# Substitutions in a minibinder against a PepSY domain-containing protein

The target, a PepSY domain-containing protein from Chromatiaceae (possibly a single domain of it): MADINAPTEVLSIKAPMGEVLEVANAHFKLQGFEVTGYDIILMTSEDTWIVYYQPFDHPRGQRGSADKKSYTVEVDKITNKVISAYYAR

The starting minibinder, 64 residues long: SLRRLLRELRALLEEIVRKMRKDIGPIDGYRITIIPLSENMAFVEVRFPKGSKEARVKVVHRLD

Structure prediction before any mutation:
């Protein structure tokens, strides 16, 4: 159903997931979002951890989640700090 | 090896659960789905129900 919410290239993540998740979620919540209602997809790149927040379709959900935009948070692999965050188109 | 994969998955799951509980507060439980992709790789999804809502954490874990 939600094939688009699969990461383009879901790569293995071999880092402290808890710390990456913690800093990305803190940033996400500071923007006024709640993590409930999202798929939180953890990915890696050369220099950053990527945390991708995709609103999921809920078969019984009537909350209009299709109107929400996906949001990406990039966490620096050296400092463990958020260095980039942006909406998907 | 499968044994090493499972050991790392346990540690990964414990970290995910611990950090998400901090973010969404008390939860009644969580559901874990593990789909082995190979001897060295698995897809992991953890679903965190919260009332009528939920959050889901998805990751592909690979040994080395």
């Amino acid at each position: 159903m939600a094939d688009i919410n699969a990461p383009t290239e879901v790569l293995s993540i071999k880092a402290p997931m808890g710390e990456v998740l913690e800093v990305a979620n803190a940033h996400f919540k500071l923007q006024g979002f709640e993590v409930t209602g999202y798929d939180i997809i953890l990915m890696t790149s050369e220099d950053t951890w990527i945390v991708y927040y995709q609103p999921f379709d809920h078969p019984r959900g009537q909350r209009g989640s299709a109107d929400k935009k996906s949001y990406t948070v990039e966490v620096d692999k050296i400092t463990n700090k958020v260095i980039s965050a942006y909406y998907a188109r | 090896s499968l044994r090493r994969l499972l050991r790392e998955l346990r540690a990964l799951l414990e970290e995910i659960v611990r950090k998400m509980r901090k973010d969404i507060g008390p939860i009644d439980g969580y559901r874990i789905t593990i789909i082995p992709l190979s001897e060295n790789m698995a897809f992991v999804e953890v679903r965190f129900p919260k009332g009528s809502k939920e959050a889901r954490v998805k990751v592909v874990h690979r040994l080395d």

The site had two parts. The binder's third strand paired with target residues Gly37 to Leu42, while its first helix lay against a helical face carrying target Met17, Gly18, Leu21, Glu22, Asn25 and Lys29. A target loop containing Val35 and Thr36 lay between them.

All structures here were predicted, and each verdict on binding came from computed assessment of those interfaces, not from measurement. Each round was built on and compared with the working design, meaning the best variant up to that point.

## The strand edge and the helix beside it

In round 1, p.Glu54Trp was predicted to be damaging. Binder Glu54, in the third strand, had made a backbone hydrogen bond with target Gly37 and rested against target Phe56. Tryptophan can stack well on phenylalanine, but this variant could not be placed reliably, so the cause remained unclear.

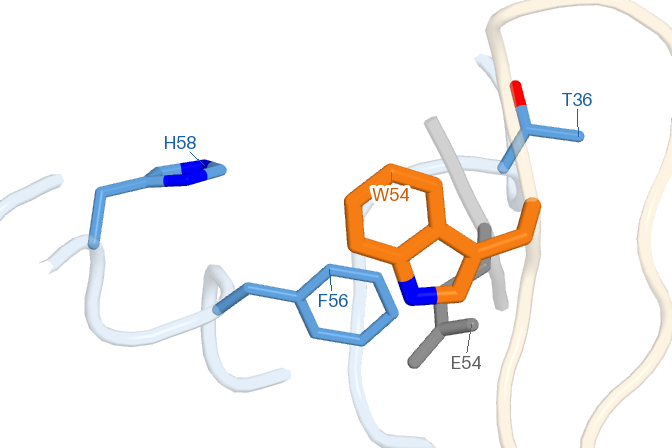
p.Glu54Trp near target Thr36, Phe56 and His58, with the old side chain gray, the new one orange and target residues blue. The close-ups each come from a single predicted structure, whose polar contacts are dashed; the text follows the consensus of the predictions, so the two can differ.

The modelled interaction got much weaker with p.Met20His in round 2. Binder Met20 had reached from the first helix to target Leu21 and Ile40, bridging both parts of the site. No trustworthy complex emerged, though a polar ring would plausibly suit that hydrophobic patch poorly.

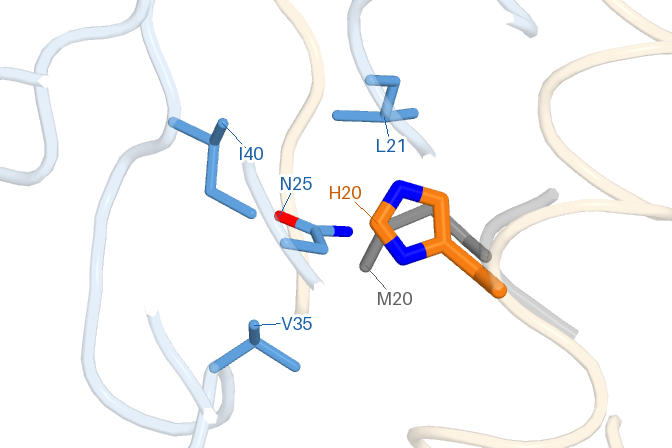
p.Met20His overlaid on the earlier pose, with target Leu21, Asn25, Val35 and Ile40.

Round 3 tried p.Ala55His, and predicted affinity decreased. The methyl group of binder Ala55, in the third strand, had sat against target Val35. Histidine may have been too large for that space, but its placement was too uncertain to confirm a clash. The starting sequence remained the working design.

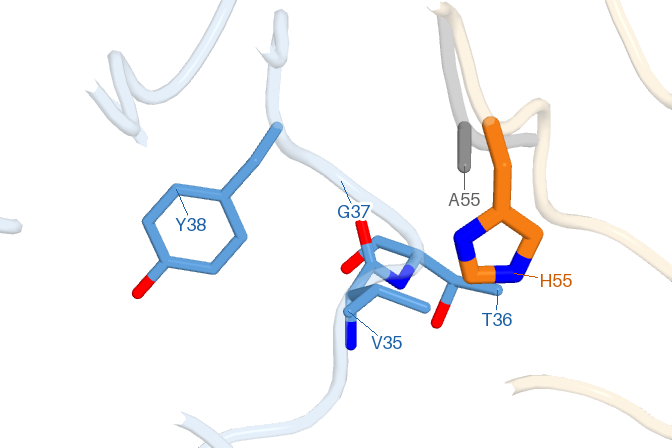
p.Ala55His overlaid on the earlier pose, with target Val35 through Tyr38.

## The helical face

With p.Lys19Ala in round 4, predicted affinity increased greatly. Binder Lys19, in the first helix, had lain against target Gly18 and Glu22, forming a salt bridge with the latter. Alanine lost the bridge, kept both neighbours and added target Leu21.

The pose also shifted. Binder Arg18 now paired with target Glu22, binder Lys22 leaned on the same glutamate, and binder Met20 reached target Val35, while binder Asp23 lost a backbone hydrogen bond with target Lys29. A small side chain opposite glycine probably let the helices nest more closely. The substitution was carried forward.

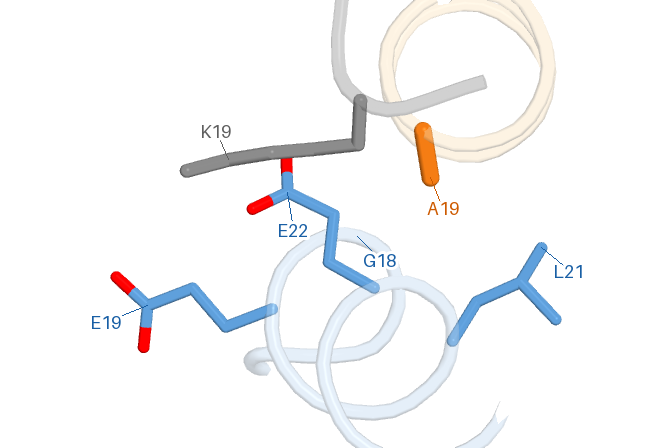
p.Lys19Ala with target Gly18, Glu19, Leu21 and Glu22.

Round 5 introduced p.Asp23Thr, which was predicted to bind better. One helical turn further along, binder Asp23 had hydrogen-bonded to target Asn25 and formed a salt bridge with target Lys29. Threonine kept the Asn25 bond, exchanged the bridge for a backbone hydrogen bond and touched target Val35. Its hydroxyl and methyl groups may have suited this partly polar, partly hydrophobic spot.

As the pose moved again, binder Arg62 gained a backbone hydrogen bond with target Leu11. Binder Arg18 lost its new salt bridge, and binder Met20 left target Val35. This variant became the working design.

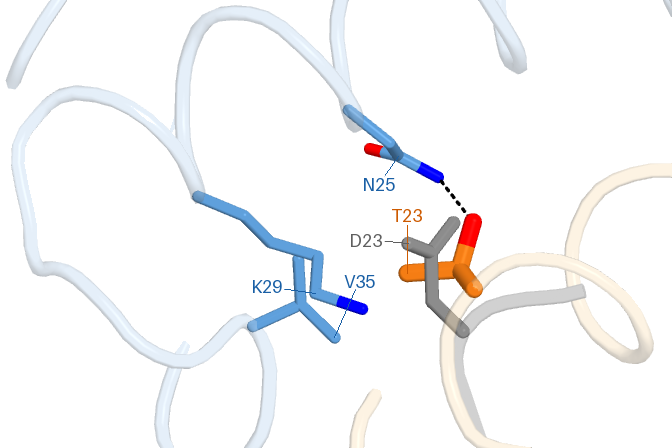
p.Asp23Thr with target Asn25, Lys29 and Val35.

## The paired strand and charged contacts around the site

In round 6, p.Lys58Trp was expected to give a weaker binder. Binder Lys58, in the third strand, had lain along target Asp39 and Ile41, making a salt bridge with the aspartate. Tryptophan preserved that packing and the backbone pairing with target Ile40 and Leu42, but offered the aspartate only a neutral hydrogen bond. Losing the charge was a likely cost, although binder Arg62 also lost its bond to target Leu11.

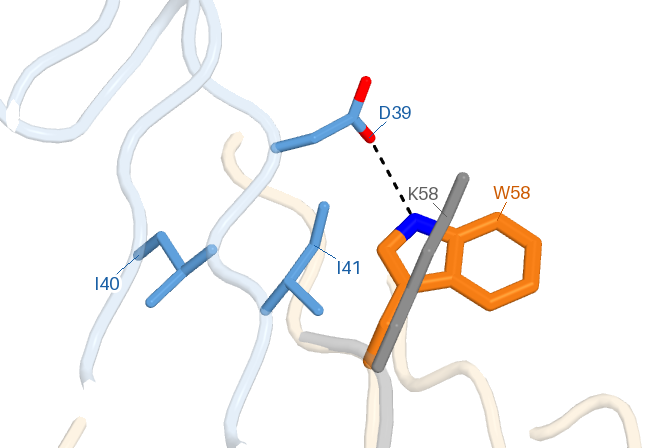
p.Lys58Trp with target Asp39, Ile40 and Ile41.

Round 7 made p.Lys22Tyr, and predicted affinity decreased sharply. Binder Lys22, on the first helix, had by now formed a salt bridge with target Glu22, which neutral tyrosine could not replace. That loss may have mattered, but there was no dependable model in which to check.

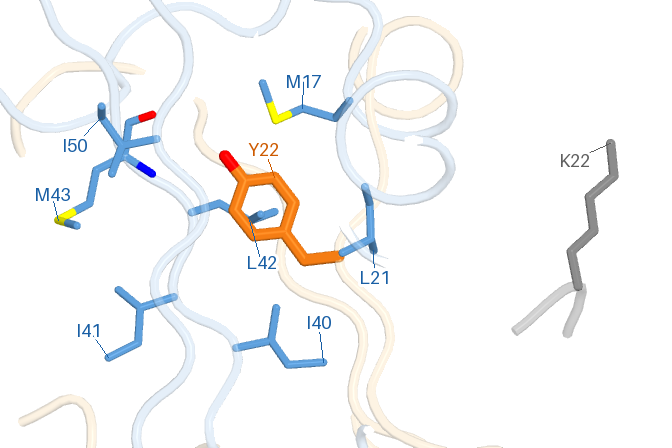
p.Lys22Tyr overlaid on the earlier pose, with target residues including Met17, Leu21, Ile40 and Leu42.

The round 8 variant, p.Val57Met, was predicted to bind far worse. Both side chains reached from the third strand to target Leu21, Ile40 and Leu42, so the contacts did not explain the drop. Valine's compact shape and preference for strands were possible reasons.

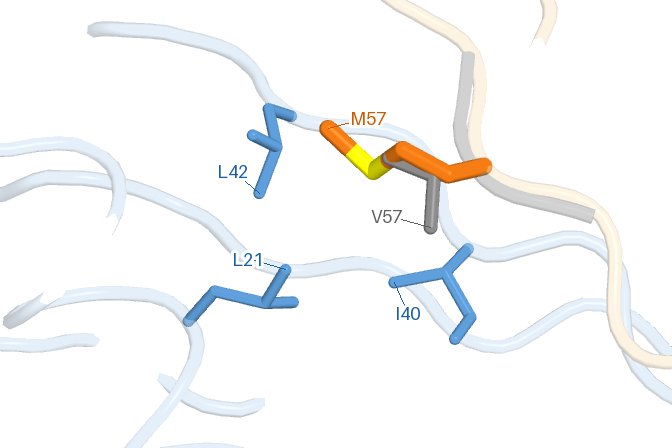
p.Val57Met with target Leu21, Ile40 and Leu42.

Round 9 combined p.Ala55Tyr + p.Val60Lys, a pair predicted to be severely damaging. In the third strand, binder Ala55 had abutted target Val35, while binder Val60 had only grazed target Glu9, Val10 and Leu11. The variant found no convincing binding position. Crowding at position 55 would fit the histidine result, but neither substitution was isolated.

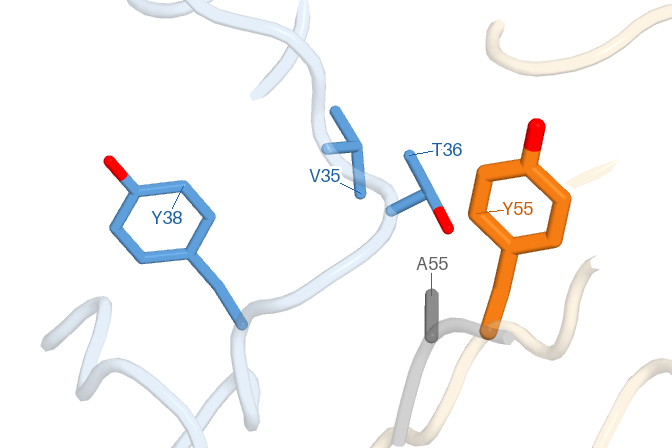
p.Ala55Tyr with target Val35, Thr36 and Tyr38.

With p.Ala55Gly in round 10, the modelled interaction got weaker. Glycine only skimmed target Val35, Thr36 and Tyr38, and neighbouring binder Glu54 came away from target Phe56. Since both larger and smaller residues fared worse, alanine appeared to fill the space well. Glycine may also have loosened the strand.

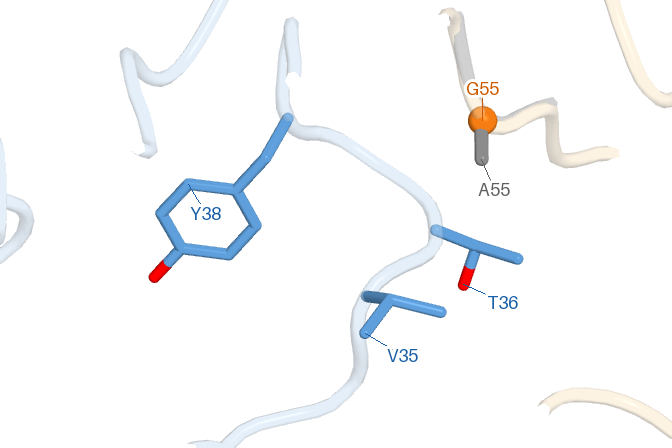
p.Ala55Gly with target Val35, Thr36 and Tyr38.

Round 11 tested p.Glu15Ser, which was predicted to be tolerated. From the first helix, binder Glu15 had hydrogen-bonded to the backbone of target Met17 and Gly18. Serine retained the Gly18 bond, suggesting that a short polar side chain sufficed. With no clear gain, the working design kept glutamate.

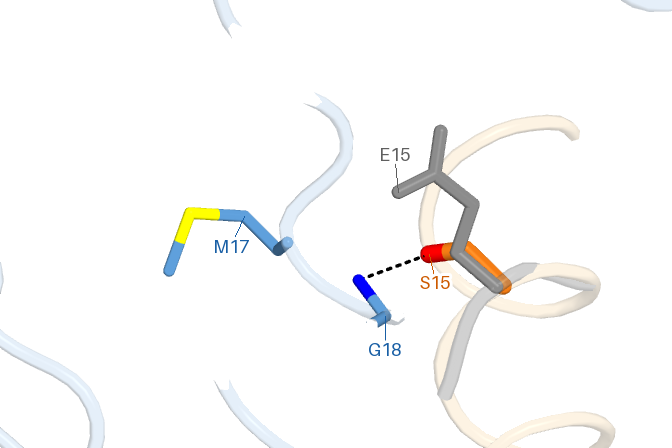
p.Glu15Ser with target Met17 and Gly18, the old binder overlaid on the new pose.

Predicted affinity hardly changed with p.Lys53Glu in round 12. Binder Lys53, early in the third strand, had formed a salt bridge with target Glu34 in the starting design but by now simply rested on target Thr36. Glutamate kept that contact and added a hydrogen bond to the threonine. Charge seemed unimportant here, and the substitution was not retained.

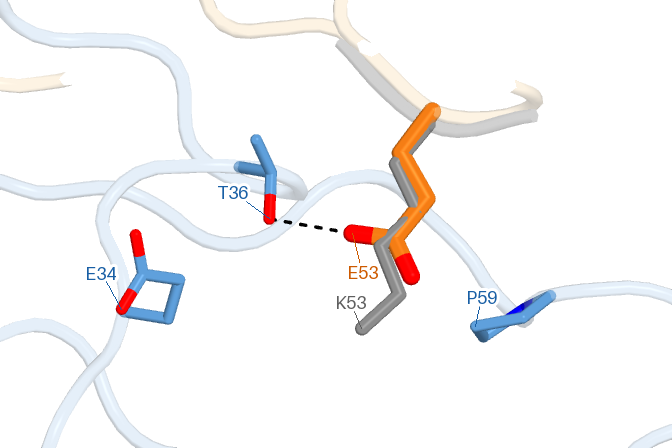
p.Lys53Glu with target Glu34, Thr36 and Pro59.

In round 13, p.Lys58Phe + p.Arg62Gln was predicted to bind worse. Phenylalanine maintained the strand pairing and the packing against target Asp39 and Ile41, but lacked the salt bridge. Further along the strand, binder Gln62 lost the backbone bond to target Leu11. Binder Glu54 also left target Phe56, while binder Glu45 no longer sat near the like-charged target Asp39. The losses resembled those of round 6, though either substitution could have been responsible.

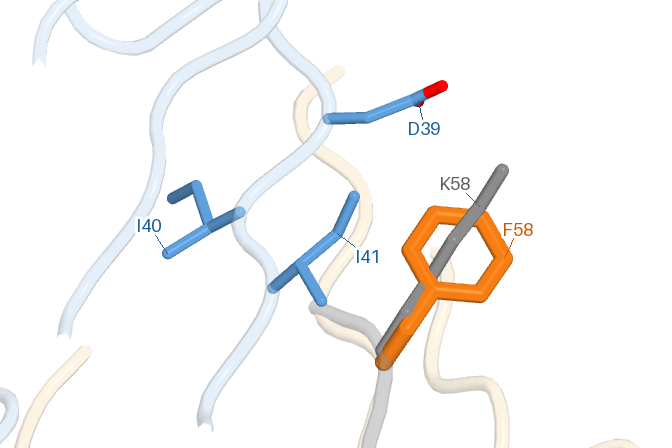
p.Lys58Phe with target Asp39, Ile40 and Ile41.

Round 14 brought p.Ile16Val + p.Lys58Pro, expected to be a much weaker binder. Binder Ile16, in the first helix, had only brushed target Leu21, whereas binder Lys58 had paired with the backbone of target Ile40 and Leu42. Proline lacks both a backbone NH and a positive charge, making it the likelier cause. With two changes and no reliable complex, that remained an inference.

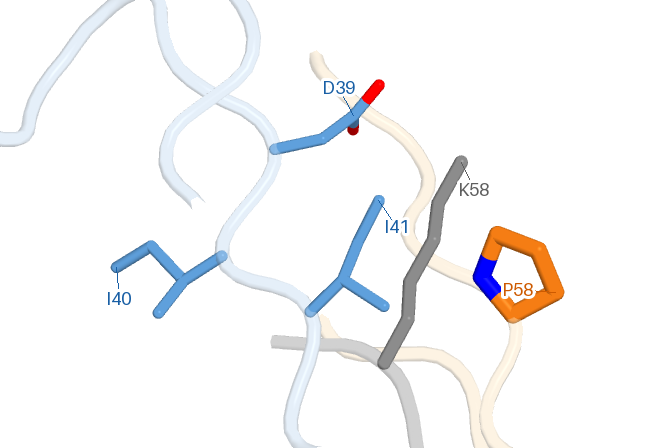
p.Lys58Pro overlaid on the earlier pose, with target Asp39, Ile40 and Ile41.

## Around target Val35 and the interface rim

Predicted affinity decreased with p.Thr23Ile + p.Val60Gly in round 15. Isoleucine lay against target Asn25, Lys29 and Val35, but threonine's hydrogen bonds were gone. Binder position 60 stayed marginal, now just grazing target Leu42. The missing hydroxyl, a more flexible strand or both could have contributed.

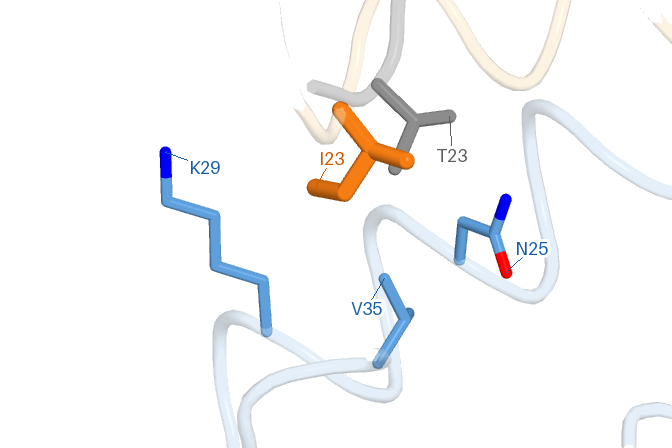
p.Thr23Ile with target Asn25, Lys29 and Val35.

Round 16 tried p.Met20Leu, which was predicted to be damaging. Methionine had nestled against target Leu21 and Ile40, whereas leucine made only glancing contact with target Leu21, Asn25 and Val35. Binder Val57 also lost its packing against target Leu21 and Leu42, although binder Arg18 regained its bridge to target Glu22. Together with the histidine result, this suggested that the position needed methionine's reach and flexibility as well as its hydrophobicity.

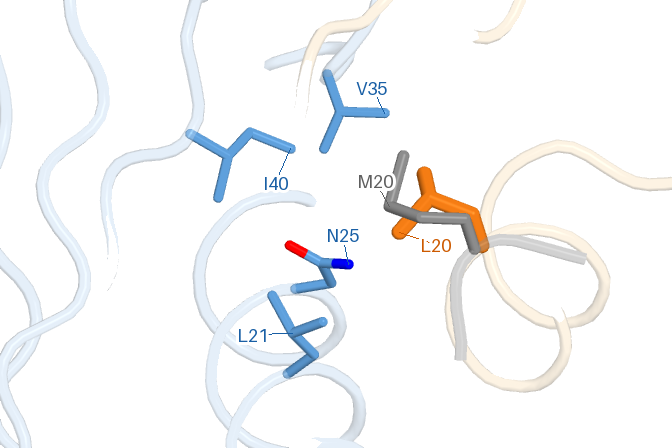
p.Met20Leu with target Leu21, Asn25, Val35 and Ile40.

The modelled interaction stayed about the same with p.Ser52Met in round 17. Neither residue at this binder loop position engaged the target consistently, so the extra hydrophobic surface apparently went unused. Serine stayed.

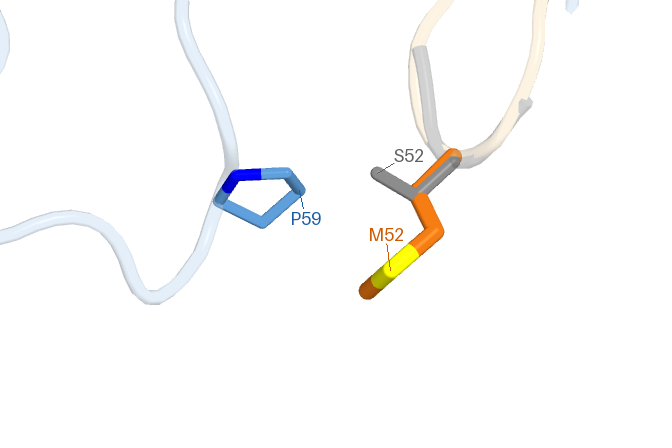
p.Ser52Met with target Pro59.

In round 18, p.Val60Tyr was predicted to be tolerated. Valine had skirted target Glu9 through Leu11, and tyrosine likewise only brushed target Val10. Binder Arg62 gained a salt bridge with target Glu9, but with no evident overall benefit, and the working design was unchanged.

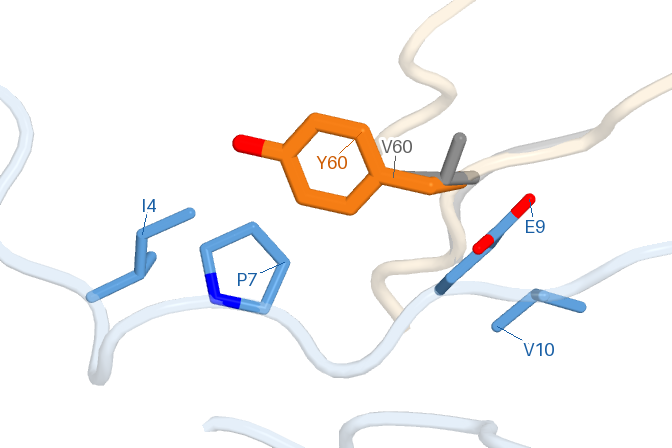
p.Val60Tyr with target Ile4, Pro7, Glu9 and Val10.

Round 19 combined p.Ile24Leu + p.His61Tyr, a pair predicted to be advantageous. In the first helix, binder Ile24 had scarcely reached target Val35, and leucine now settled against it. In the third strand, binder His61 had rested on target Ile13, which tyrosine touched only lightly. Better packing at Val35 was a plausible explanation, but neither substitution was tested alone. Both were kept.

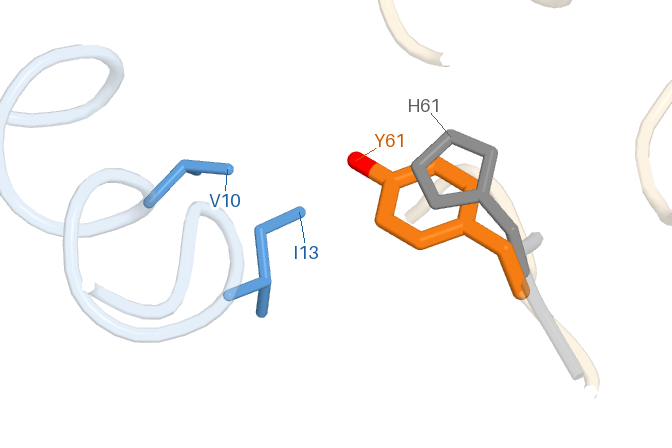
p.His61Tyr with target Val10 and Ile13.

## The whole interface

The best design overall carried p.Lys19Ala + p.Asp23Thr + p.Ile24Leu + p.His61Tyr. Its interface was modelled with confidence, and it was predicted to bind far better than the start.

Its sequence: SLRRLLRELRALLEEIVRAMRKTLGPIDGYRITIIPLSENMAFVEVRFPKGSKEARVKVVYRLD

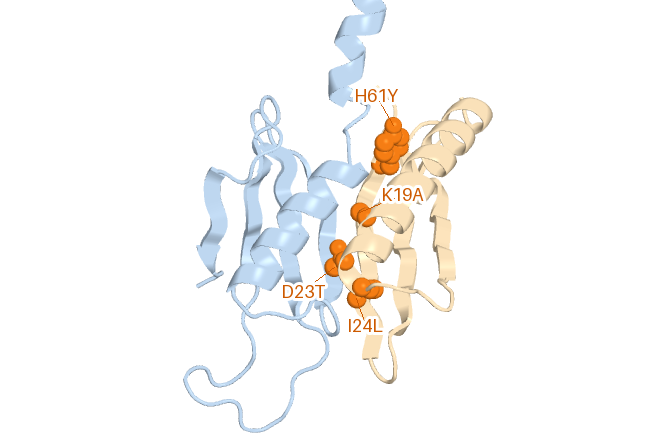
The final complex, with the target pale blue, the binder pale orange and side chains that differ from the start as orange spheres.

On the binder's third strand, the predictions favored backbone pairing from positions 54, 56 and 58 with target Gly37 to Leu42. They preferred glutamate over tryptophan at 54, alanine at 55 against target Val35, and compact valine at 57 against target Leu21, Ile40 and Leu42. Positive side chains at 56 and 58 paired with target Asp39, though 56 was never varied.

On the binder's first helix, they favored small alanine at 19, long and flexible methionine at 20, lysine at 22 facing target Glu22, and threonine at 23 hydrogen-bonding to target Asn25. Leucine at 24, against target Val35, was supported only together with tyrosine at 61. Binder positions 15, 52, 53 and 60 accepted the single substitutions tried.

The predictions argued against adding bulk or placing glycine at binder position 55, replacing binder Met20 or Val57, trading the lysines at 22 or 58 for aromatic rings and, most likely, putting proline in the paired strand.